Designing a minibinder for the flagellar chaperone FliS

The starting design is a 94-residue helical minibinder that rests its first, third and sixth helices against a mostly helical surface of FliS, a flagellar secretion chaperone from an unclassified Acidobacteriota bacterium. Every structure and binding effect described here is computed, not measured.

Target sequence: MMYKRSNTYQEIAVQTSSPTKLVVMLYEGTILFLQQSISAIESNDLDRKRQAVDRAVAVIQHLQSTLDMNRGGEVAAELDKLYSYIHSKILEGSTQLQIAPLEEAIKLLTVLLSGWEEAAKGKNNTRFQRLCSPGRLPNTGRFRLHV

Starting binder: SDDVEGIAVWAFLLMGRLDAETDPARREAIKREIRESKAELRRAAKDPESRRLAAMMIALGHLALDDDPEGEIEQDPLLRDFPEIAERVRRALA

Structure prediction before any mutation:
């Protein structure tokens, strides 16, 4: 059986968009799914909450699975830990029907999104370069997000 | 109402699931979700940036559904506003 090499539709989407713009889209979608899950909790719509949470988790799992651990080194390892943390906060908020963990996930995703948006514009992305440069990475032994 | 970015992200993930799925019944269920996402994108996309994103995902959706995809791309009213997207998607088929 001969497999056509050009029929993976997800790969076609990557080929027709910049990789950084695709990551930005994935982050924006995740934030919106989490906002929908908060709205669903507030309205006691548990079916819609489950759907929104499942979609948010699916995006986080996709982002985590597509990290290039070989080329990314310490930066990819730090992003992997951040995605695991975000995933755990989403599940905490969903299972306990609590908005605060979901808002924490949104806040962290928003910070990461700003770094990807700078990279997408081709501007000097010193925050993103610090995430990719071992000498300037944030200390992530415990997340230091005080707001 | 629905946000175009969220709908587009979900459609993108559905295409990945379709690429990996071999069971005919599950493939058809995924295709049904893609059809629903295309309809949602048409209703939600109002501003030029969101319409461009919607056009890209709808064009990819025509490919994924694989029911005369070149004809569907050619006839799609939204893609007439974005001929460069239609052309890029057609080239990826070759």
């Amino acid at each position: 059986m001969m497999y056509k090499r050009s029929n993976t539709y997800q790969e076609i989407a990557v080929q027709t968009s910049s990789p950084t713009k695709l990551v930005v889209m994935l982050y924006e979608g995740t934030i919106l799914f989490l906002q929908q899950s908060i709205s669903a909790i507030e309205s006691n719509d548990l079916d819609r909450k489950r759907q929104a949470v499942d979609r948010a988790v699916a995006v986080i799992q996709h982002l985590q699975s597509t990290l290039d651990m070989n080329r990314g080194g310490e930066v990819a390892a730090e992003l992997d830990k951040l995605y695991s943390y975000i995933h755990s906060k989403i599940l905490e908020g969903s299972t306990q029907l609590q908005i605060a963990p979901l808002e924490e996930a949104i806040k962290l995703l928003t910070v990461l999104l700003s770094g990807w948006e700078e990279a997408a514009k081709g501007k000097n992305n010193t925050r993103f370069q610090r995430l990719c440069s071992p000498g300037r990475l944030p200390n992530t032994g415990r997340f230091r997000l005080h707001v | 109402s629905d946000d175009v970015e969220g709908i587009a992200v979900w459609a993108f993930l559905l295409m990945g699931r379709l690429d990996a799925e071999t069971d005919p019944a599950r493939r058809e269920a995924i295709k049904r979700e893609i059809r629903e996402s295309k309809a949602e994108l048409r209703r939600a996309a109002k501003d030029p940036e969101s319409r461009r994103l919607a056009a890209m995902m709808i064009a990819l959706g025509h490919l994924a559904l694989d029911d005369d995809p070149e004809g569907e791309i050619e006839q799609d009213p939204l893609l007439r506003d974005f001929p460069e997207i239609a052309e890029r998607v057609r080239r990826a088929l070759a």

On the binder's first helix, Val9, Phe12 and Leu13 cover a largely nonpolar patch that includes the target's Leu22, Met25, Leu26, Ala58 and Val59. Binder Trp10 lies against target Arg55, and binder Glu5 sits near target Glu28. The third and sixth helices, with help from the first, hold the target's N-terminal helix at Tyr9, Ile12, Ala13 and Thr16. Each design below mutates the binder and is compared with the parent sequence, meaning the best design so far.

The model says Leu53Ile/Leu63Trp leaves the interface about as strong as before. Both mutations are in the third helix. Ile53 settles against target Met25, which the leucine only grazed, while Trp63 keeps the contact with target Tyr9 and adds a backbone hydrogen bond to it. Binder Leu93 also reaches target Ile12. The extra contacts bring no clear benefit, and the parent sequence is kept.

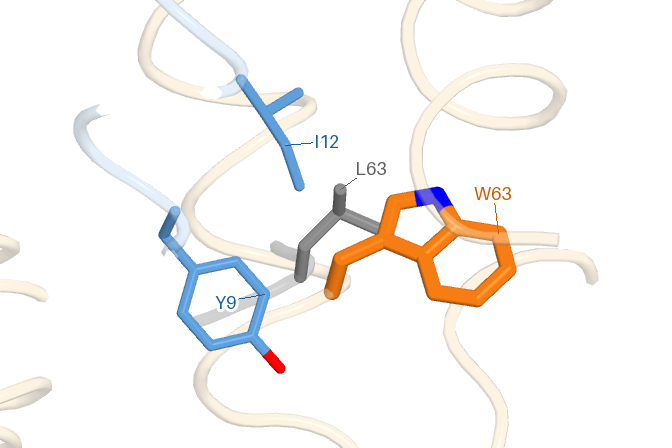
Leu63Trp beside target Tyr9 and Ile12, with the old side chain in gray, the new one in orange and target residues in blue. These views use one predicted model apiece and draw its polar contacts as dashes; the discussion ignores those that don't recur across predictions.

Following Glu5Asp/Leu93Arg, the binder is expected to hold FliS about as tightly as the parent sequence does. Aspartate is shorter than glutamate but still puts a negative charge near target Glu28. Position 93, in the sixth helix, has no lasting target contact as leucine or arginine. Neither mutation is kept.

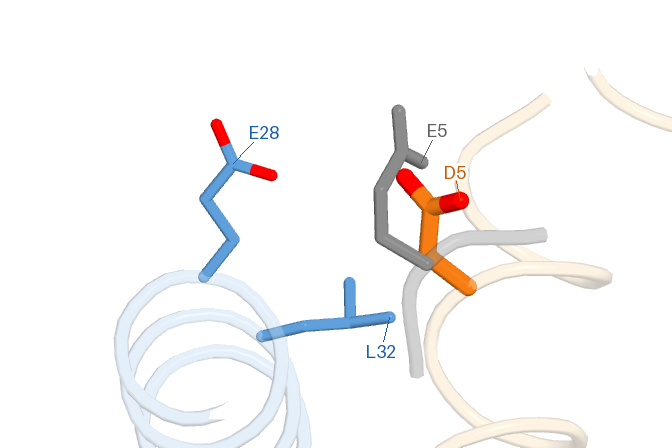
Glu5Asp near target Glu28 and Leu32.

The Met15Gln/Leu93Phe variant is a weaker predicted binder than the parent sequence, and the model can no longer place it reliably. Met15, in the first helix, lay against target Tyr9, whereas Leu93 made no consistent contact. A polar amide may be a poorer partner for that ring than methionine, though the two mutations cannot be separated here.

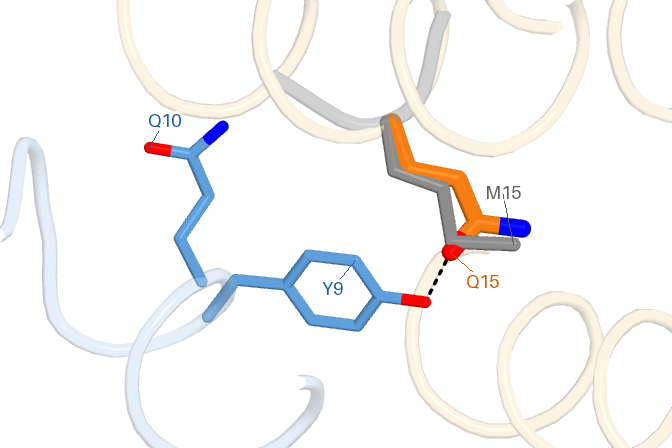
Met15Gln with target Tyr9 and Gln10.

When Leu63Asp/Ala64Gln is introduced, predicted binding declines and the binder's position becomes uncertain. Both original residues touched target Tyr9 from the third helix. Since position 63 accepted tryptophan, the likely trouble is surrounding the ring with charged and polar groups.

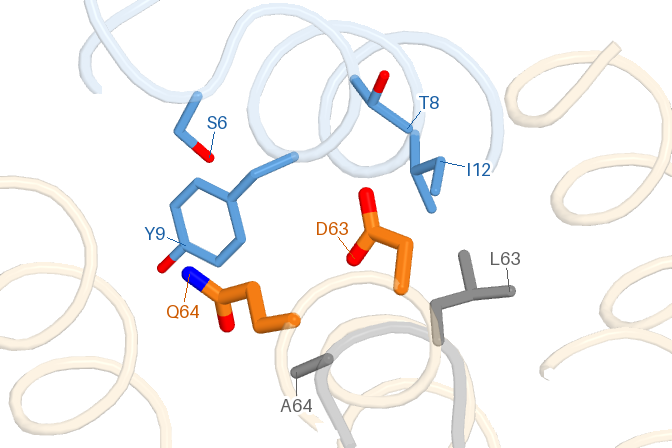
Leu63Asp/Ala64Gln with target Ser6, Thr8, Tyr9 and Ile12.

According to the model, Leu60Glu/Leu93Glu weakens the interface, leaving no dependable bound arrangement. Leu60 covered target Ile12 and Ala13 from the third helix, while Leu93 was not a regular part of the interface. A carboxylate may be costly beside those nonpolar side chains, although the second glutamate could also contribute.

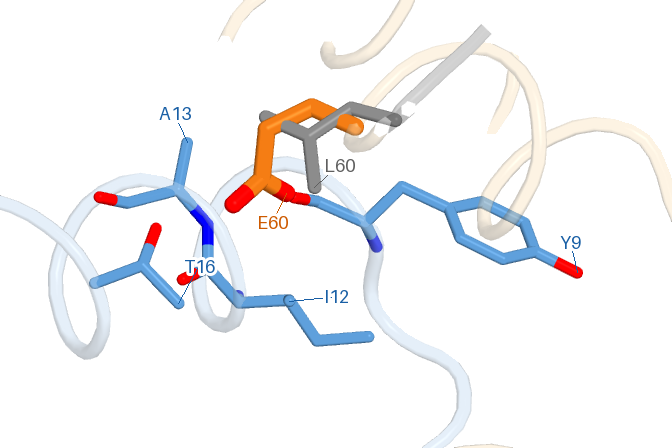
Leu60Glu, laid onto the parent's pose, with target Tyr9, Ile12, Ala13 and Thr16.

With Leu13Lys/Met56Leu, the binder is predicted to bind less tightly, and its placement is again unclear. Leu13 sat against target Ala58, Val59 and His62, and Met56, in the third helix, against target Thr16. Burying a lysine charge seems a likelier culprit than exchanging one greasy side chain for another. The starting design remains the parent sequence.

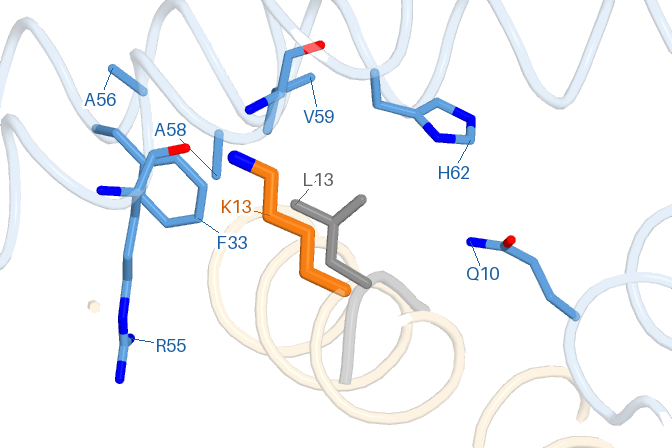
Leu13Lys, laid onto the parent's pose, among target residues including Ala58, Val59 and His62.

The Met57Ile/Ala94Gln variant, set against the parent sequence, is a stronger predicted binder. Met57, in the third helix, only brushed target Met25, and isoleucine makes no regular contact there. The terminal residue 94 stays clear of the target in both forms, and binder Met56 loses its contact with target Thr16. The contacts do not explain the gain, but both mutations are carried forward.

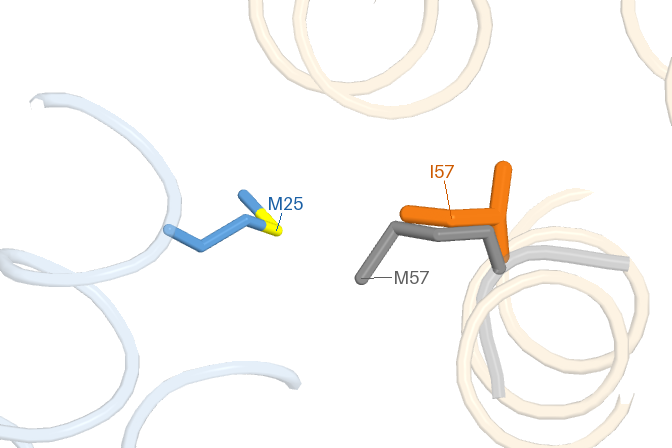
Met57Ile near target Met25.

When Val9Phe enters this new parent sequence, predicted binding falls sharply and the model cannot settle on a complex. The valine fitted against target Met25, Leu26 and Gly29. Glycine leaves a shallow hollow on a helix, which probably suits a compact side chain and offers too little room for a phenyl ring.

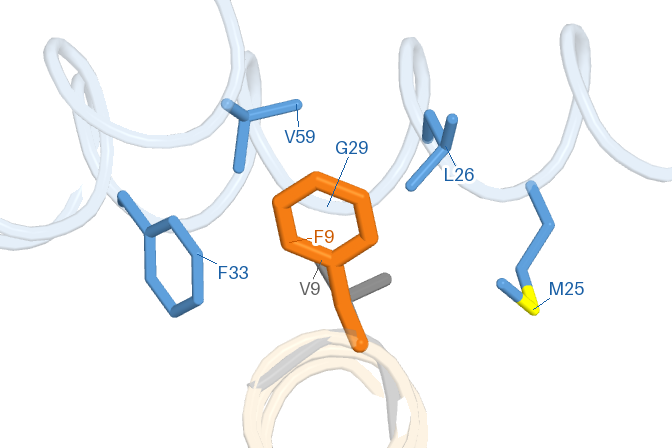
Val9Phe, laid onto the parent's pose, with target Met25, Leu26, Gly29, Phe33 and Val59.

The model says Trp10Arg greatly weakens the interface, to the point that the binding geometry is unresolved. Tryptophan offered a broad, electron-rich face to target Arg55. Arginine removes that surface and brings a like charge, so lost packing and repulsion are both plausible causes.

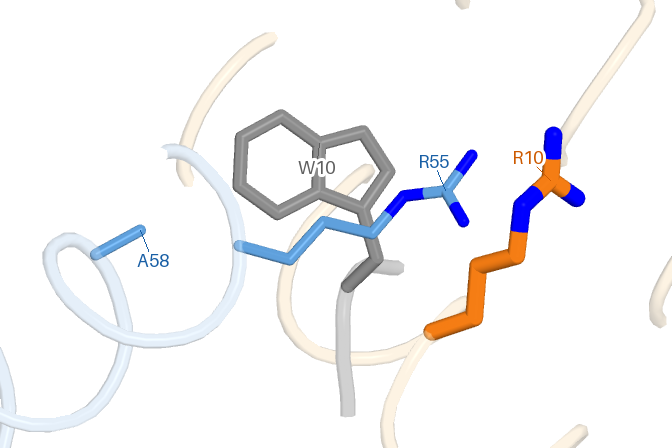
Trp10Arg with target Arg55 and Ala58.

Following Leu13Ser/Met15Glu, the binder should bind far less tightly, and no convincing complex is predicted. Serine is too small to replace leucine against target Ala58, Val59 and His62, and glutamate puts a charge where methionine met target Tyr9. Either could account for the loss.

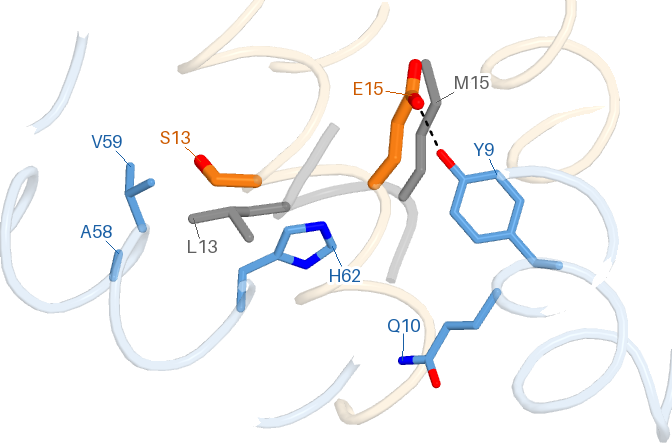
Leu13Ser/Met15Glu with target Tyr9, Gln10, Ala58, Val59 and His62.

The Arg88Phe variant is a much weaker binder in the model, with no trustworthy placement. From the sixth helix, Arg88 lay along target Thr16 and hydrogen-bonded to its backbone. A phenylalanine side chain cannot donate that bond, which suggests this edge of the interface depends on a polar anchor.

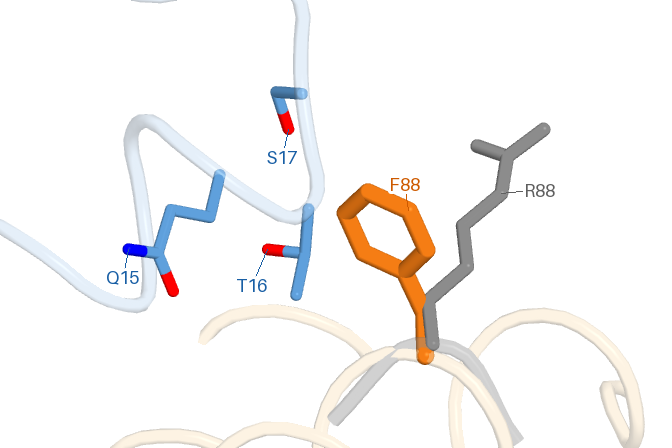
Arg88Phe, laid onto the parent's pose, with target Gln15, Thr16 and Ser17.

When Phe12Tyr is introduced, predicted binding improves greatly. The ring stays against target Gln10, Leu22, Met25 and Leu26, but gives up a contact with target Ala13 and a backbone hydrogen bond to target Gln10. Elsewhere, binder Met56 and Ile85 close in on target Thr16, while Arg88 leaves that residue and bonds to the backbone of target Gln15. The new hydroxyl shows no hydrogen bond to the target, so the benefit may come from a subtle reseating of the binder. Tyr12 joins the parent sequence.

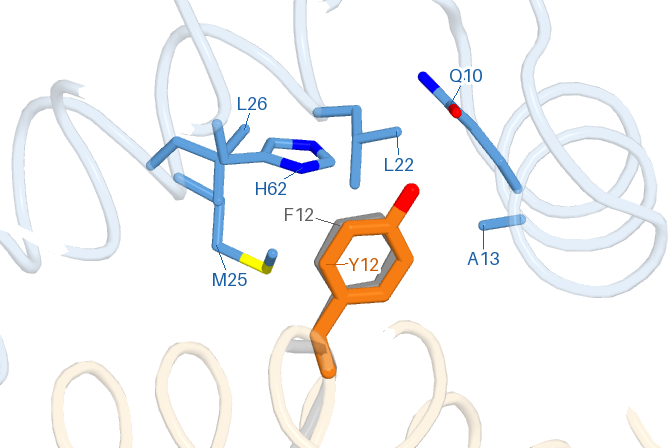
Phe12Tyr with target Gln10, Ala13, Leu22, Met25, Leu26 and His62.

The model finds that Glu5Leu/Leu60Arg leaves the strength of the interface roughly unchanged. Leu5 removes the like-charge pairing and rests on target Glu28, Gly29 and Leu32. Arg60 gives up target Ile12 and Ala13 and only skims target Leu22, and several first-helix contacts shift. A gain at one site may offset a loss at the other. Position 60 can evidently take a charge in this setting, perhaps because arginine is long enough to lead it away from the nonpolar surface. The parent sequence stays as it is.

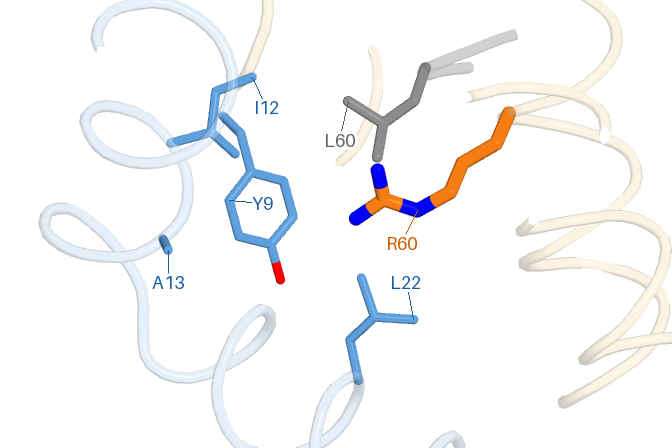
Leu60Arg with target Tyr9, Ile12, Ala13 and Leu22.

After Glu5Lys, the binder is expected to bind more tightly. Lysine lies against target Glu28 and forms a salt bridge with it, and binder Asp2 now touches target Leu32. Aspartate kept the repulsion and leucine merely removed it, so turning it into an attraction is the likely source of the gain. Lys5 is carried forward.

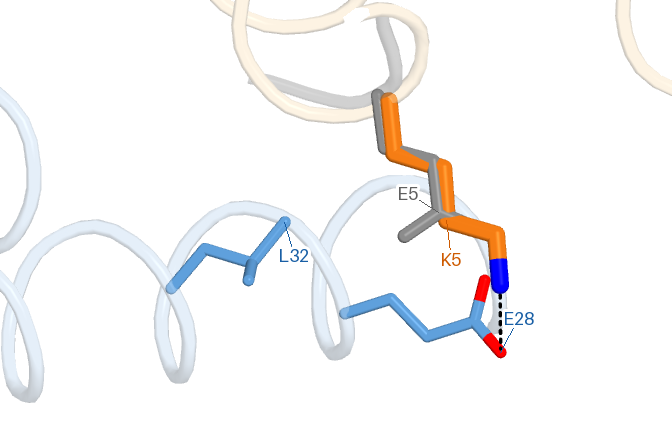
Glu5Lys with target Glu28 and Leu32.

The Val9Leu variant is predicted to be a far weaker binder than the parent sequence, and it has no well-defined position on FliS. Valine was nestled among target Met25, Leu26, Gly29 and Phe33. Leucine is just one carbon larger and branches farther from the backbone. Together with the phenylalanine result, this points to a tight limit on size and shape.

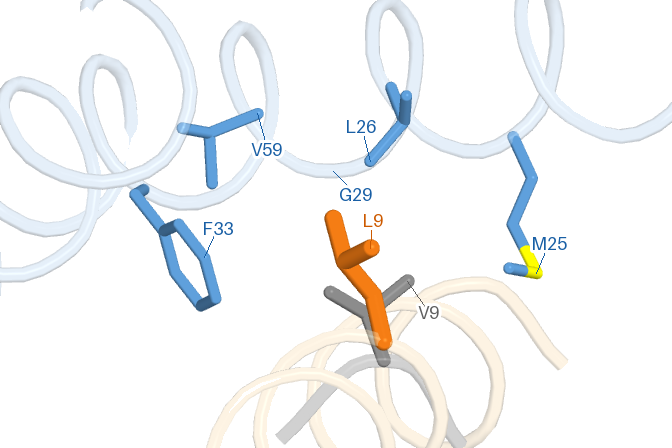
Val9Leu with target Met25, Leu26, Gly29, Phe33 and Val59.

When Leu13Phe is introduced, computed binding drops steeply. The ring keeps leucine's contacts with target Ala58, Val59 and His62 and even reaches target Leu26, but binder Met56 and Ile85 both lose target Thr16. The bulkier residue may lever the binder out of its seat, so that a local gain costs contacts elsewhere. Leu13 stays.

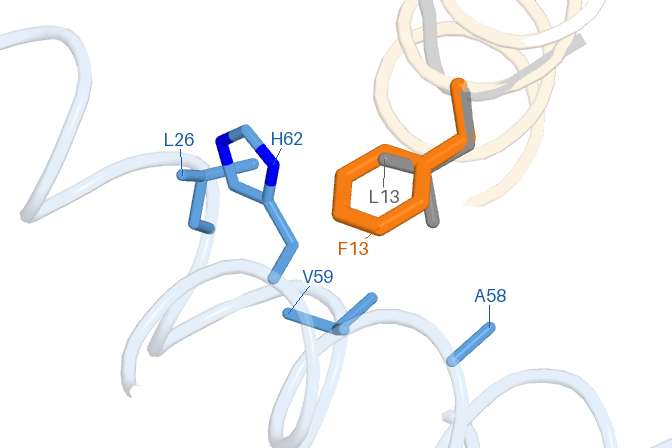
Leu13Phe with target Leu26, Ala58, Val59 and His62.

The model says Gly6Met/Arg17Glu strengthens the interface. Both mutations are in the first helix. Gly6 hardly reached target Leu32 and Phe33, whereas methionine lies across both and extends to target Gln36, as binder Val9 lets go of Phe33. Arg17 only grazed target Ala58, and Glu17 has no persistent contact. The added nonpolar packing is the more visible explanation, though neither mutation is tested alone. Both are kept.

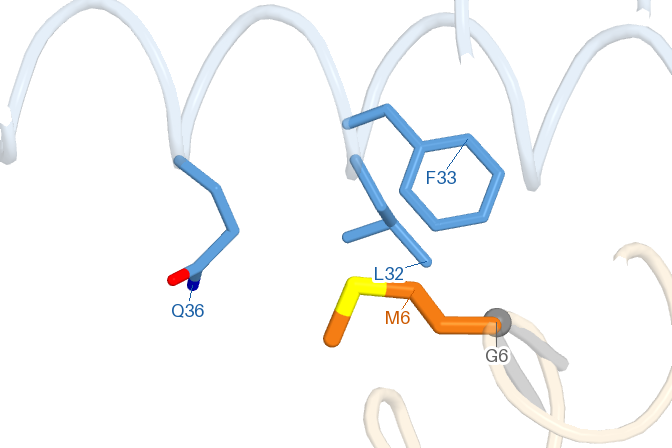
Gly6Met with target Leu32, Phe33 and Gln36.

That makes the best design overall Glu5Lys/Gly6Met/Phe12Tyr/Arg17Glu/Met57Ile/Ala94Gln. It is predicted to bind far better than the starting design, and its modelled interface is confident.

Final binder: SDDVKMIAVWAYLLMGELDAETDPARREAIKREIRESKAELRRAAKDPESRRLAAMIIALGHLALDDDPEGEIEQDPLLRDFPEIAERVRRALQ

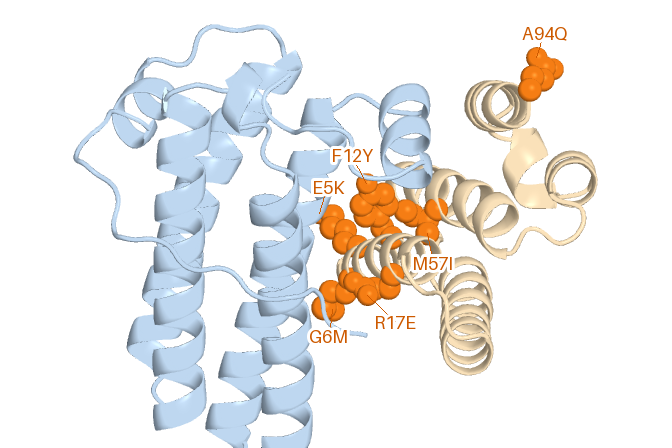
The final complex, with the target in pale blue, the binder in pale orange and the mutated side chains as orange spheres.

For this surface of FliS, the predictions favor a closely fitted first helix. Its core is a compact valine at binder position 9 over target Gly29, tryptophan at 10 against target Arg55, tyrosine at 12 on target Leu22, Met25 and Leu26, and leucine at 13 against target Ala58 and Val59. Near the start of that helix, they favor a positive charge at 5 facing target Glu28 and, less certainly, a long nonpolar side chain at 6 over target Leu32 and Phe33.

Around the target's N-terminal helix, the predictions lean toward nonpolar residues at binder positions 15, 60, 63 and 64 to cover target Tyr9, Ile12 and Ala13, although that evidence comes from paired mutations and arginine is tolerated at 60 in one pairing. They also favor Met56 and Ile85 staying against target Thr16, with Arg88 bonding to the nearby target backbone. The changes they disfavor are extra bulk at 9 or 13, arginine at 10, phenylalanine at 88 and, more tentatively, acids at 5 or 60 and polar replacements at 13 or around target Tyr9.